A phenylalanine, the only aromatic residue in the site, sits on a strand of UPF0235 protein DEP26_05345 from the Parcubacteria group. The surrounding strands and loops of this target mix aliphatic, polar and charged side chains, and the binder designed against them was a nanobody.

Target sequence: MILTLFVKPNARENAILEWVDKDTLKVSVKATPEKGKANKELIQFLSNEWNIPKSAIVITRGITAKIKQLTISNEYQKQLKQKHPS

Starting nanobody: EVQLVESGGGLVQPGGSLRLSCAASGVTSSNYVMGWFRQAPGKGREFVATHLRSDLDGRTNYADSVKGRFTISRDNAGNSVYLQMNSLRAEDTAVYYCLFNDLFQDDPRKPSRYWGQGTQVTVSS

Predicted starting complex, target first:
């Protein structure tokens, strides 16, 4: 499962701000824009939000960019569908 | 600021085709979603198709009810999107609204989502 994220660092809260379409979302993280900190906080936040292990979430493109591509392990796709019914 | 102009709606027989256009002006971002939602009488606005333009990649998404019949595309040089609608059915009758969503909008005084005024599509024999 592949998602495209726009990540807003240095925000007041960690949040999913908007699902723009089925596989595109805006997310905020509190961490500073230093690439290592924001990416770690993003993965931790999404792991908790979706109730999936951090290892199931891989940033596959845009590691240093505001727009990122994430790959989610297929075995957890049902849990994500419950968050976003079609 | 951002303004959307839809065109291409009309009356068509079942099985026919239409091509919708949406031209966006005032766009300052290279990272946005454009696309189409529709609203039939007495129903809520429903997703039809979207096109992601971004620095990483471009992607399209379709509602299951239109896959294989509708194709979304964009102007490589401009900020326009098109919806080619083939094999039209009565249930496709609706007002079609263009969407623009700026992924990089961070000014809290400005909206990130913009809608066109809509264009009517009527499929009837």
């Amino acid at each position: 499962m592949i998602l495209t994220l726009f990540v807003k660092p240095n925000a007041r809260e960690n949040a999913i701000l908007e699902w723009v379409d089925k596989d595109t979302l805006k997310v905020s993280v509190k961490a500073t824009p230093e690439k290592g900190k924001a990416n770690k906080e993003l993965i931790q936040f999404l792991s908790n939000e979706w109730n999936i292990p951090k290892s199931a979430i891989v940033i596959t493109r845009g590691i240093t960019a505001k727009i990122k591509q994430l790959t989610i392990s297929n075995e957890y796709q049902k849990q994500l569908k419950q968050k976003h019914p079609s | 600021e951002v303004q959307l102009v839809e065109s291409g709606g009309g009356l068509v027989q079942p099985g026919g085709s239409l091509r919708l256009s949406c031209a966006a002006s005032g766009v300052t971002s290279s990272n946005y979603v454009m696309g189409w939602f529709r609203q039939a009488p007495g129903k809520g606005r429903e997703f039809v198709a979207t096109h992601l333009r971004s620095d990483l990649d471009g992607r399209t998404n379709y509602a299951d009810s239109v896959k294989g019949r509708f194709t979304i595309s964009r102007d490589n040089a401009g900020n326009s999107v098109y919806l080619q609608m083939n094999s039209l059915r009565a249930e496709d009758t609706a007002v079609y609204y263009c969407l623009f969503n700026d992924l990089f909008q961070d000014d809290p005084r400005k909206p990130s989502r913009y809608w066109g005024q809509g264009t009517q599509v009527t499929v009837s024999s």

All structures and binding effects here were predicted by a model, and experiments might show something different. Residues are numbered sequentially along each chain, without an antibody numbering scheme. Mutations are always in the nanobody, and target residues are identified as such.

## Round 1: D55A and L103G

D55 in CDR2 had no steady contact with the target, while L103 in CDR3 rested on target F6 and V20. With alanine and glycine in their places, the nanobody was predicted to bind more tightly, and it became the best design so far.

A55 made no steady contact either, and G103 only grazed target F6 and K26. The contacts do not explain the gain, though glycine may have eased crowding or let the loop bend more freely.

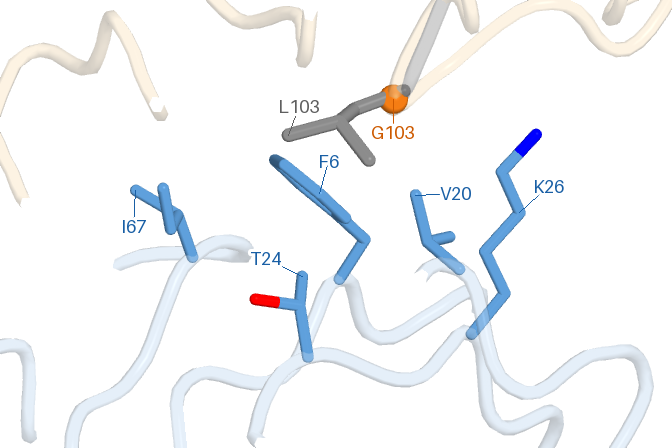
L103G near target F6, V20 and K26, with the old side chain in gray, the new residue in orange and target residues in blue. Each close-up shows one of several predicted models, with close polar atoms joined by dashes; the text goes by what most predictions agree on, which may be fewer bonds.

## Round 2: T50D, L52S and N101Y

In CDR2, T50 hydrogen-bonded to target D21 and L52 lay against target T4. In CDR3, N101 hydrogen-bonded to target E18 and K26. The triple mutant was expected to be a far weaker binder and was dropped.

It could not be placed on the target with confidence. An aspartate facing target D21 could be repelled, and the other mutations may have cost packing and hydrogen bonds.

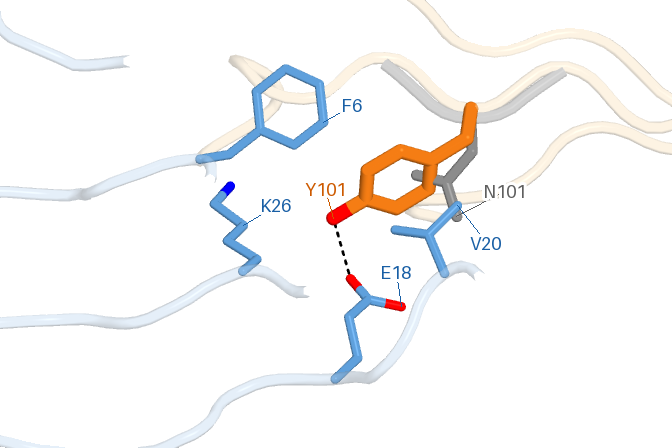
N101Y beside target F6, E18, V20 and K26.

## Round 3: S54P, R59M and R113Y

S54 in CDR2 brushed target I67, R59 in the same loop hydrogen-bonded to target T24, and R113 in CDR3 formed a salt bridge with target E18. Predicted binding was much weaker after these replacements, so none was kept.

No reliable pose emerged. Removing two arginines near acidic target residues plausibly hurt, although the proline might also have distorted CDR2.

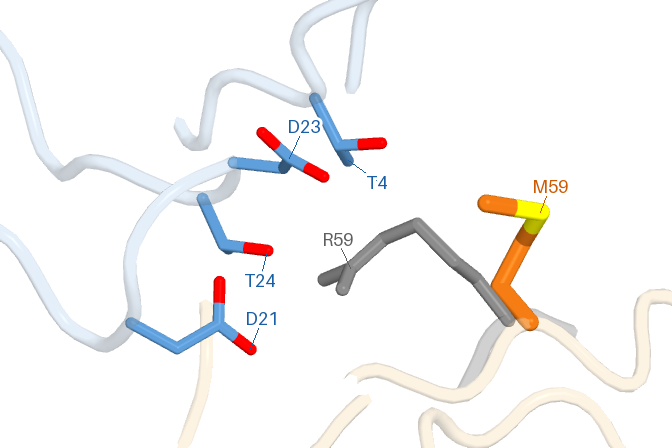
R59M laid onto the earlier design's pose, with target T4, D21, D23 and T24.

## Round 4: D57I, G58I and F104L

D57 in CDR2 made a salt bridge with target R61 and a hydrogen bond to target Q69, while G58 had no steady partner. F104 in CDR3 lay against target F6, K66 and I67. This variant was predicted to bind more tightly, and all three mutations were carried forward.

I57 packed against target T4, I67, K68 and Q69, I58 made no steady contact, and L104 kept the phenylalanine's partners. Elsewhere, binder V33 reached target F6 and binder R59 reached target I2, while binder L56 lost packing. Nonpolar contact at 57 may have outweighed the lost salt bridge, but that mutation was not tested alone.

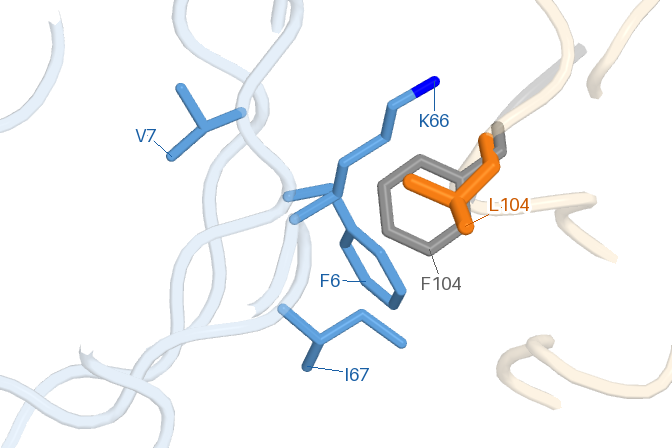
F104L among target F6, V7, K66 and I67.

## Round 5: I57D, G103L and L104F

Three positions returned to their starting residues. I57 had covered target T4 and I67 through Q69, G103 had grazed target F6 and K26, and L104 had touched target F6, K66 and I67. The result was expected to be a much weaker binder, leaving the round 4 design in place.

D57 made just a hydrogen bond to target T4. L103 and F104 regained their original contacts, but binder V33 came off target F6. The two mutations that remained, D55A and G58I, thus seemed insufficient to account for the earlier gains.

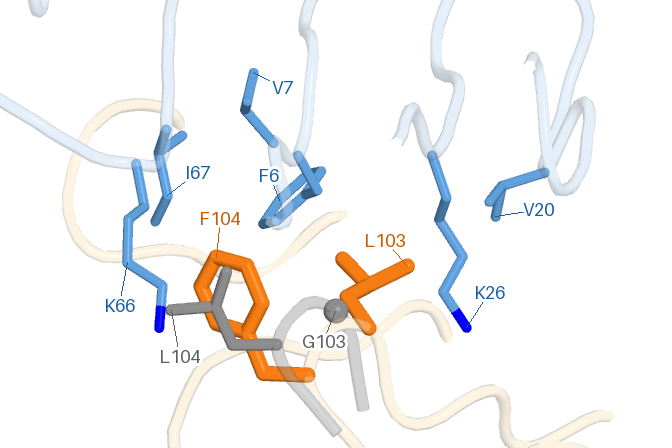
L104F and G103L with target F6, V20, K26, K66 and I67.

## Round 6: L56W and G103W

Tryptophan replaced two lightly engaged residues, L56 in CDR2 near target A65 and G103 near target F6 and K26. The pair was predicted to bind far more weakly and was discarded.

W56 lay against target R61, G62, I67 and K68, and W103 spread over a patch including target T4, F6 and T24. However, binder V33 and L52 both lost target F6, and L52 also lost target T4. The large rings probably displaced packing that suited this surface better.

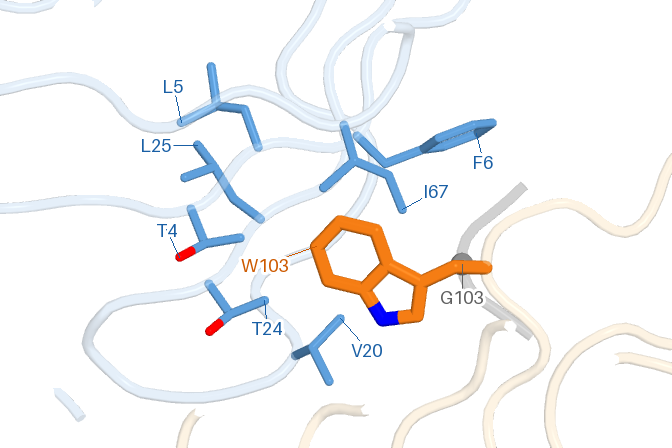
G103W with target T4, F6, V20, T24 and I67.

## Round 7: M34L, N101D and G103L

M34 in CDR1 had no steady contact, N101 bridged target E18 and K26, and G103 sat lightly by target F6. Mutating all three gave what was expected to be a far weaker binder, and the best design so far stood.

D101 formed a salt bridge with target K26 but brought its negative charge close to target E18. A neutral amide likely fits better between opposite charges. L103 again met target F6 as binder V33 lost it, offering a second possible cause.

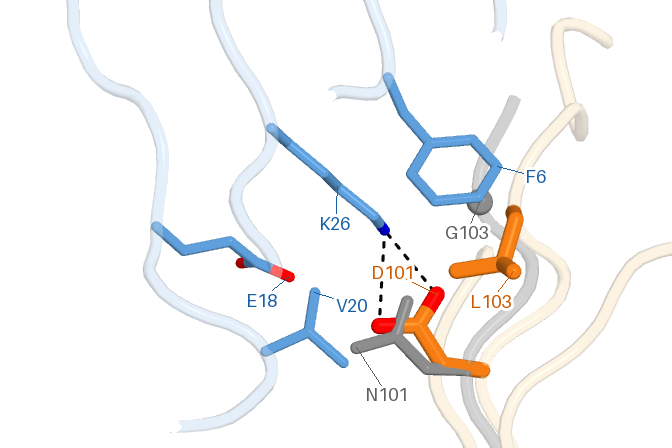
N101D and G103L near target F6, E18, V20 and K26.

## Round 8: V33T, T50Y and I57Q

V33 in CDR1 touched target F6 and V20, T50 bonded to target D21, and I57 lay across target T4 and I67 through Q69. The mutant was set aside, as it was predicted to bind much more weakly.

Its position on the target was uncertain. Two hydrophobic contact residues had become polar, and tyrosine may have been too large at 50, but these effects could not be separated.

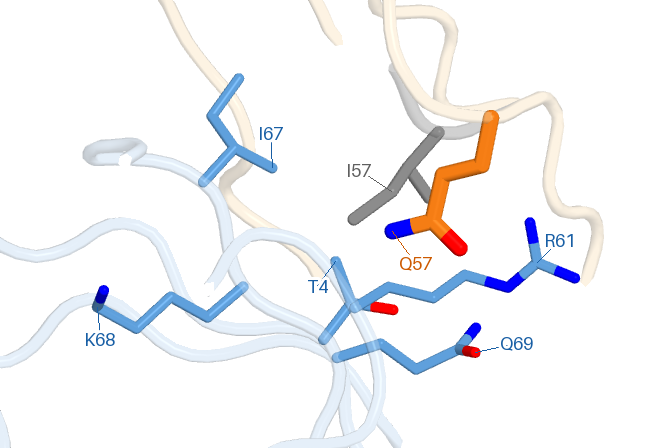
I57Q laid onto the earlier design's pose, with target T4, R61, I67, K68 and Q69.

## Round 9: T50R, L104Q and S112T

Before mutation, T50 hydrogen-bonded to target D21, L104 rested on target F6, K66 and I67, and S112 in CDR3 hydrogen-bonded to target K26. Far weaker binding was predicted, and the mutations were not retained.

There was no dependable pose to inspect. Arginine might complement target D21 in charge yet lack room there, and glutamine is probably a poor partner for the ring of target F6.

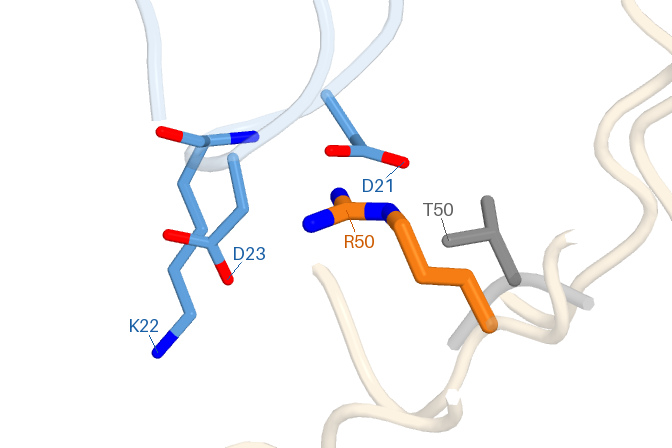
T50R beside target D21, K22 and D23.

## Round 10: I57T and D106F

I57 packed on target T4 and I67 through Q69, whereas D106 in CDR3 only skimmed target K8. The double mutant was expected to bind about as tightly as the best design so far, which it did not replace.

T57 kept only faint contacts, while F106 settled against target F6, V7, K8, L17 and K26. New packing there and at binder L56 may have offset losses at 57 and elsewhere, including the contact of binder V33 with target F6.

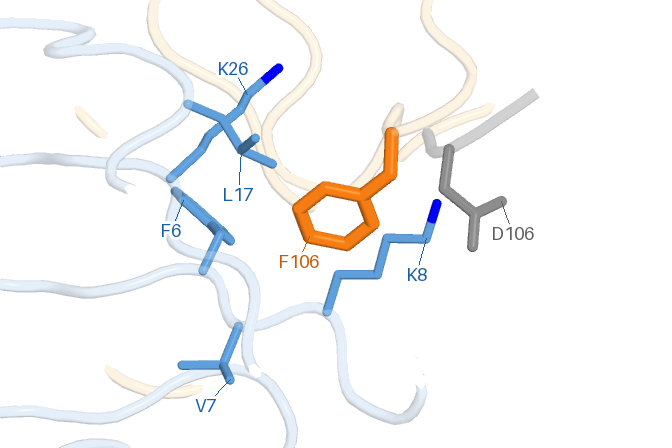
D106F with target F6, V7, K8, L17 and K26.

## Round 11: N31H, I57E and G103L

N31 in CDR1 and I57 in CDR2 both leaned on target I67, and G103 lay close to target F6 and K26. This combination was predicted to bind far more weakly and went no further.

H31 still touched target I67, but E57 traded the isoleucine's packing for a hydrogen bond to target T4. L103 contacted target F6 and V20, while binder V33 and framework F47 lost packing. Charge at 57, bulk at 103 or both could have been responsible.

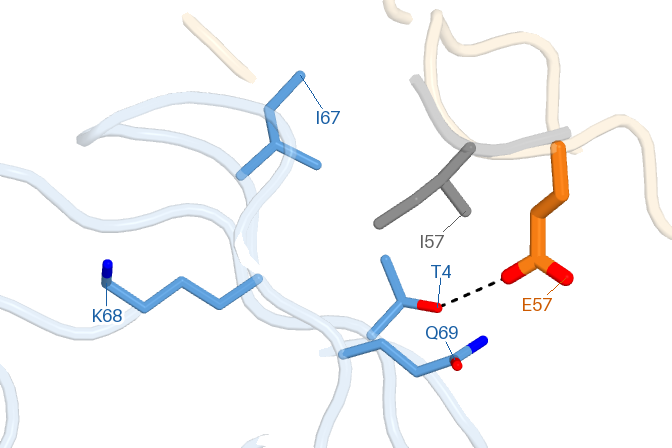
I57E beside target T4, I67, K68 and Q69.

## Round 12: T50H and R59Q

T50 bonded to target D21. R59 formed a salt bridge with target D23 and hydrogen bonds to target T4 and the backbone of target I2 and D23. Predicted binding was essentially unchanged, and the round 4 design stayed.

H50 preserved the bond to target D21 and added packing on target V20, while Q59 hydrogen-bonded to target T4 and T24. The salt bridge therefore appeared dispensable, at least alongside this histidine and with hydrogen bonding retained at 59.

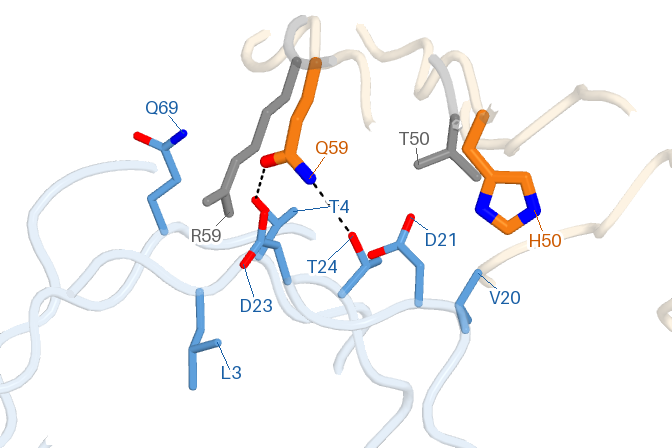
R59Q and T50H with target T4, V20, D21, D23 and T24.

## Round 13: R59F, G103L and L104V

R59 held its polar network with target I2, T4 and D23, G103 grazed target F6, and L104 covered target F6, K66 and I67. The new variant was expected to be a much weaker binder and was rejected.

F59 hardly reached target T4, V104 had no steady contact, and L103 sat on target F6. Phenylalanine cannot supply arginine's side-chain hydrogen bonds, and valine was probably too short, so any of the three could have contributed.

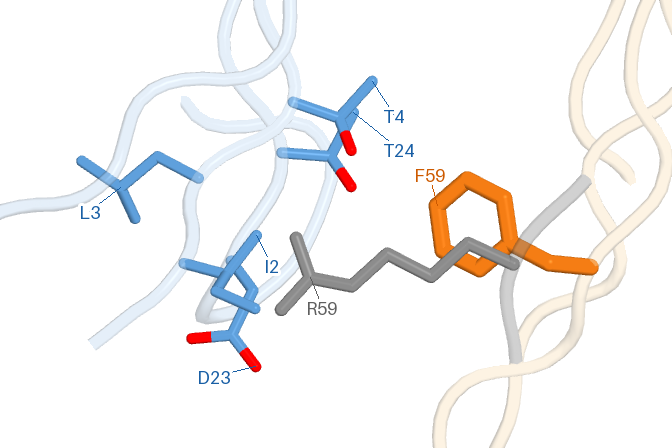
R59F near target I2, T4, D23 and T24.

## Round 14: S29A, I57E and G103L

S29 in CDR1 lacked a steady contact, I57 spanned target T4 and I67 through Q69, and G103 brushed target F6 and K26. Together the mutations were predicted to make the nanobody bind more weakly, and they were left behind.

A29 remained unengaged, E57 hydrogen-bonded to target T4, and L103 pressed on target F6, V20 and K26. The resemblance to round 11 suggested that the two shared mutations were the liability, though the contacts do not explain the smaller loss here.

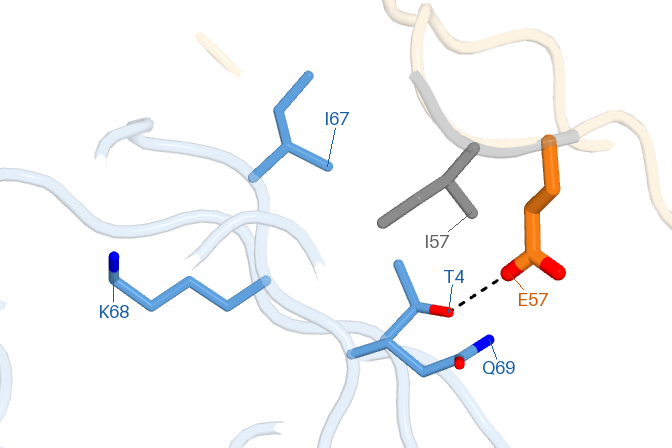
I57E with target T4, I67, K68 and Q69.

## Round 15: L99F, D102F and L104M

Within CDR3, L99 just reached target V20, D102 used its backbone to hydrogen-bond to target K26, and L104 touched target F6, K66 and I67. The mutant was expected to be a weaker binder, so the best design so far was unchanged.

F99 packed against target V20 and F102 kept the backbone bond, but M104 retained only target F6. That narrower contact, or the lost bond between binder S112 and target K26, may have outweighed the added packing.

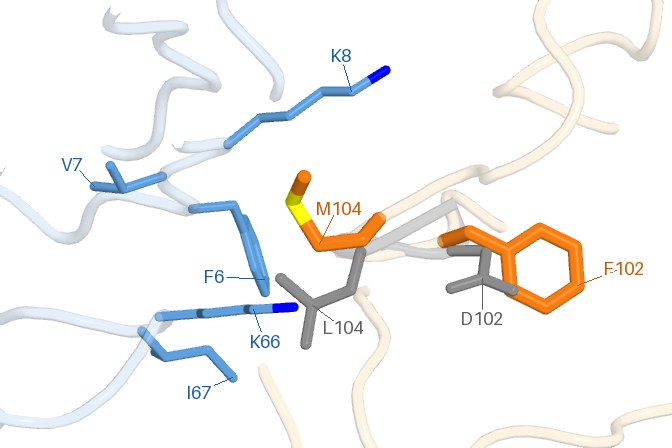
L104M and D102F with target F6, V7, K8, K66 and I67.

## Round 16: T50H and D102W

T50 bonded to target D21 and the backbone of D102 to target K26. With histidine and tryptophan there, the nanobody was predicted to bind more weakly, and neither was adopted.

Both hydrogen bonds survived, but binder F47 lost target D21 and K22, and binder N101 lost target V20. Since T50H was tolerated in round 12, tryptophan was the likelier cause, although R59Q could have masked a cost of the histidine.

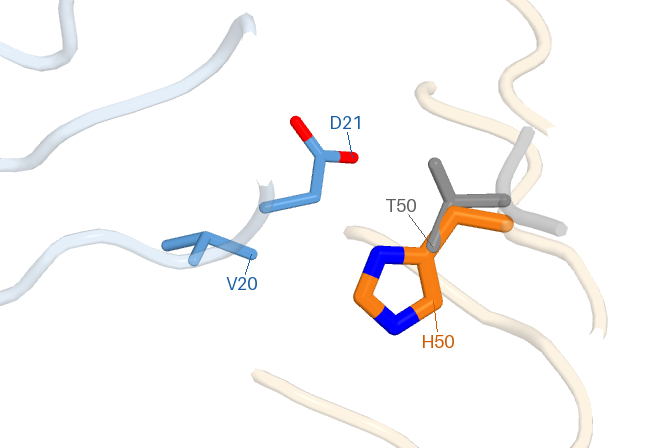
T50H beside target V20 and D21.

## Round 17: S29A, R53N and Q105P

S29 in CDR1, R53 in CDR2 and Q105 in CDR3 all lacked steady contact with the target. Their replacement was expected to give a stronger binder, and this variant became the best design so far.

None of the new residues made steady contact either, though binder L56 regained packing on target I67. Direct contacts explain little here. Proline may have stiffened CDR3 in a useful shape, or N53 may have adjusted CDR2.

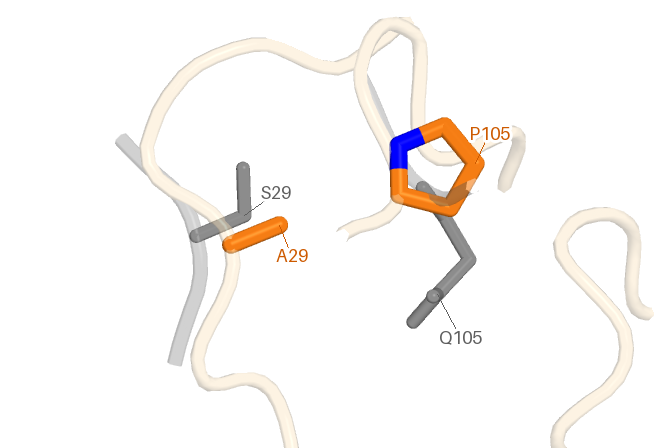
Q105P and S29A, with no target residue close enough to be drawn.

## What the predictions favor

The overall best was the round 17 design, predicted to bind far more tightly than the start, with a confidently modelled interface. It carried S29A, R53N, D55A, D57I, G58I, L103G, F104L and Q105P.

Final nanobody: EVQLVESGGGLVQPGGSLRLSCAASGVTASNYVMGWFRQAPGKGREFVATHLNSALIIRTNYADSVKGRFTISRDNAGNSVYLQMNSLRAEDTAVYYCLFNDGLPDDPRKPSRYWGQGTQVTVSS

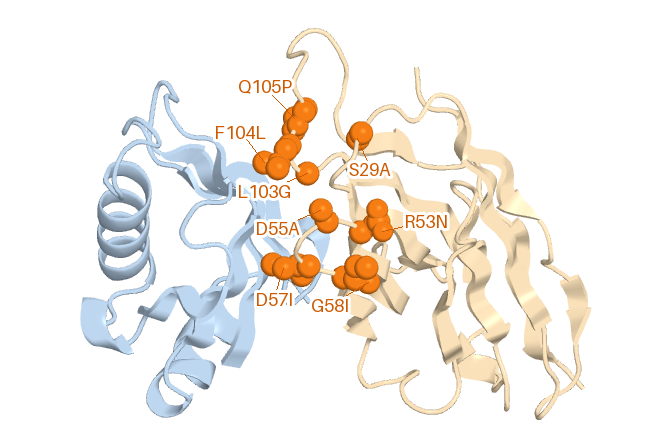
The final complex, with the target in pale blue, the binder in pale orange and side chains that differ from the start as orange spheres.

The predictions favor medium-sized aliphatic side chains around target F6, supplied by binder V33, L52 and L104, with I57 lying across target T4 and I67 through Q69. They also favor glycine at 103, since every variant that put leucine or tryptophan in its place was predicted to bind more weakly.

The target's charged residues are best served by polar partners. Binder T50 and framework N61 hydrogen-bond to target D21, and binder R59 pairs with target D23, while framework F47 packs alongside. Histidine at 50 with glutamine at 59 is a tolerated alternative. Neutral N101 bridges target E18 and K26, supported by binder R113, S112 and the backbone of D102.

The predictions argue against acidic residues at 57 or 101, aromatics at 102, nonpolar replacements at 59, a short or polar residue at 104, and aspartate, arginine or tyrosine at 50. Because mutations always came in groups, each preference is an inference. Added bulk deserves particular caution where it displaces existing packing on target F6.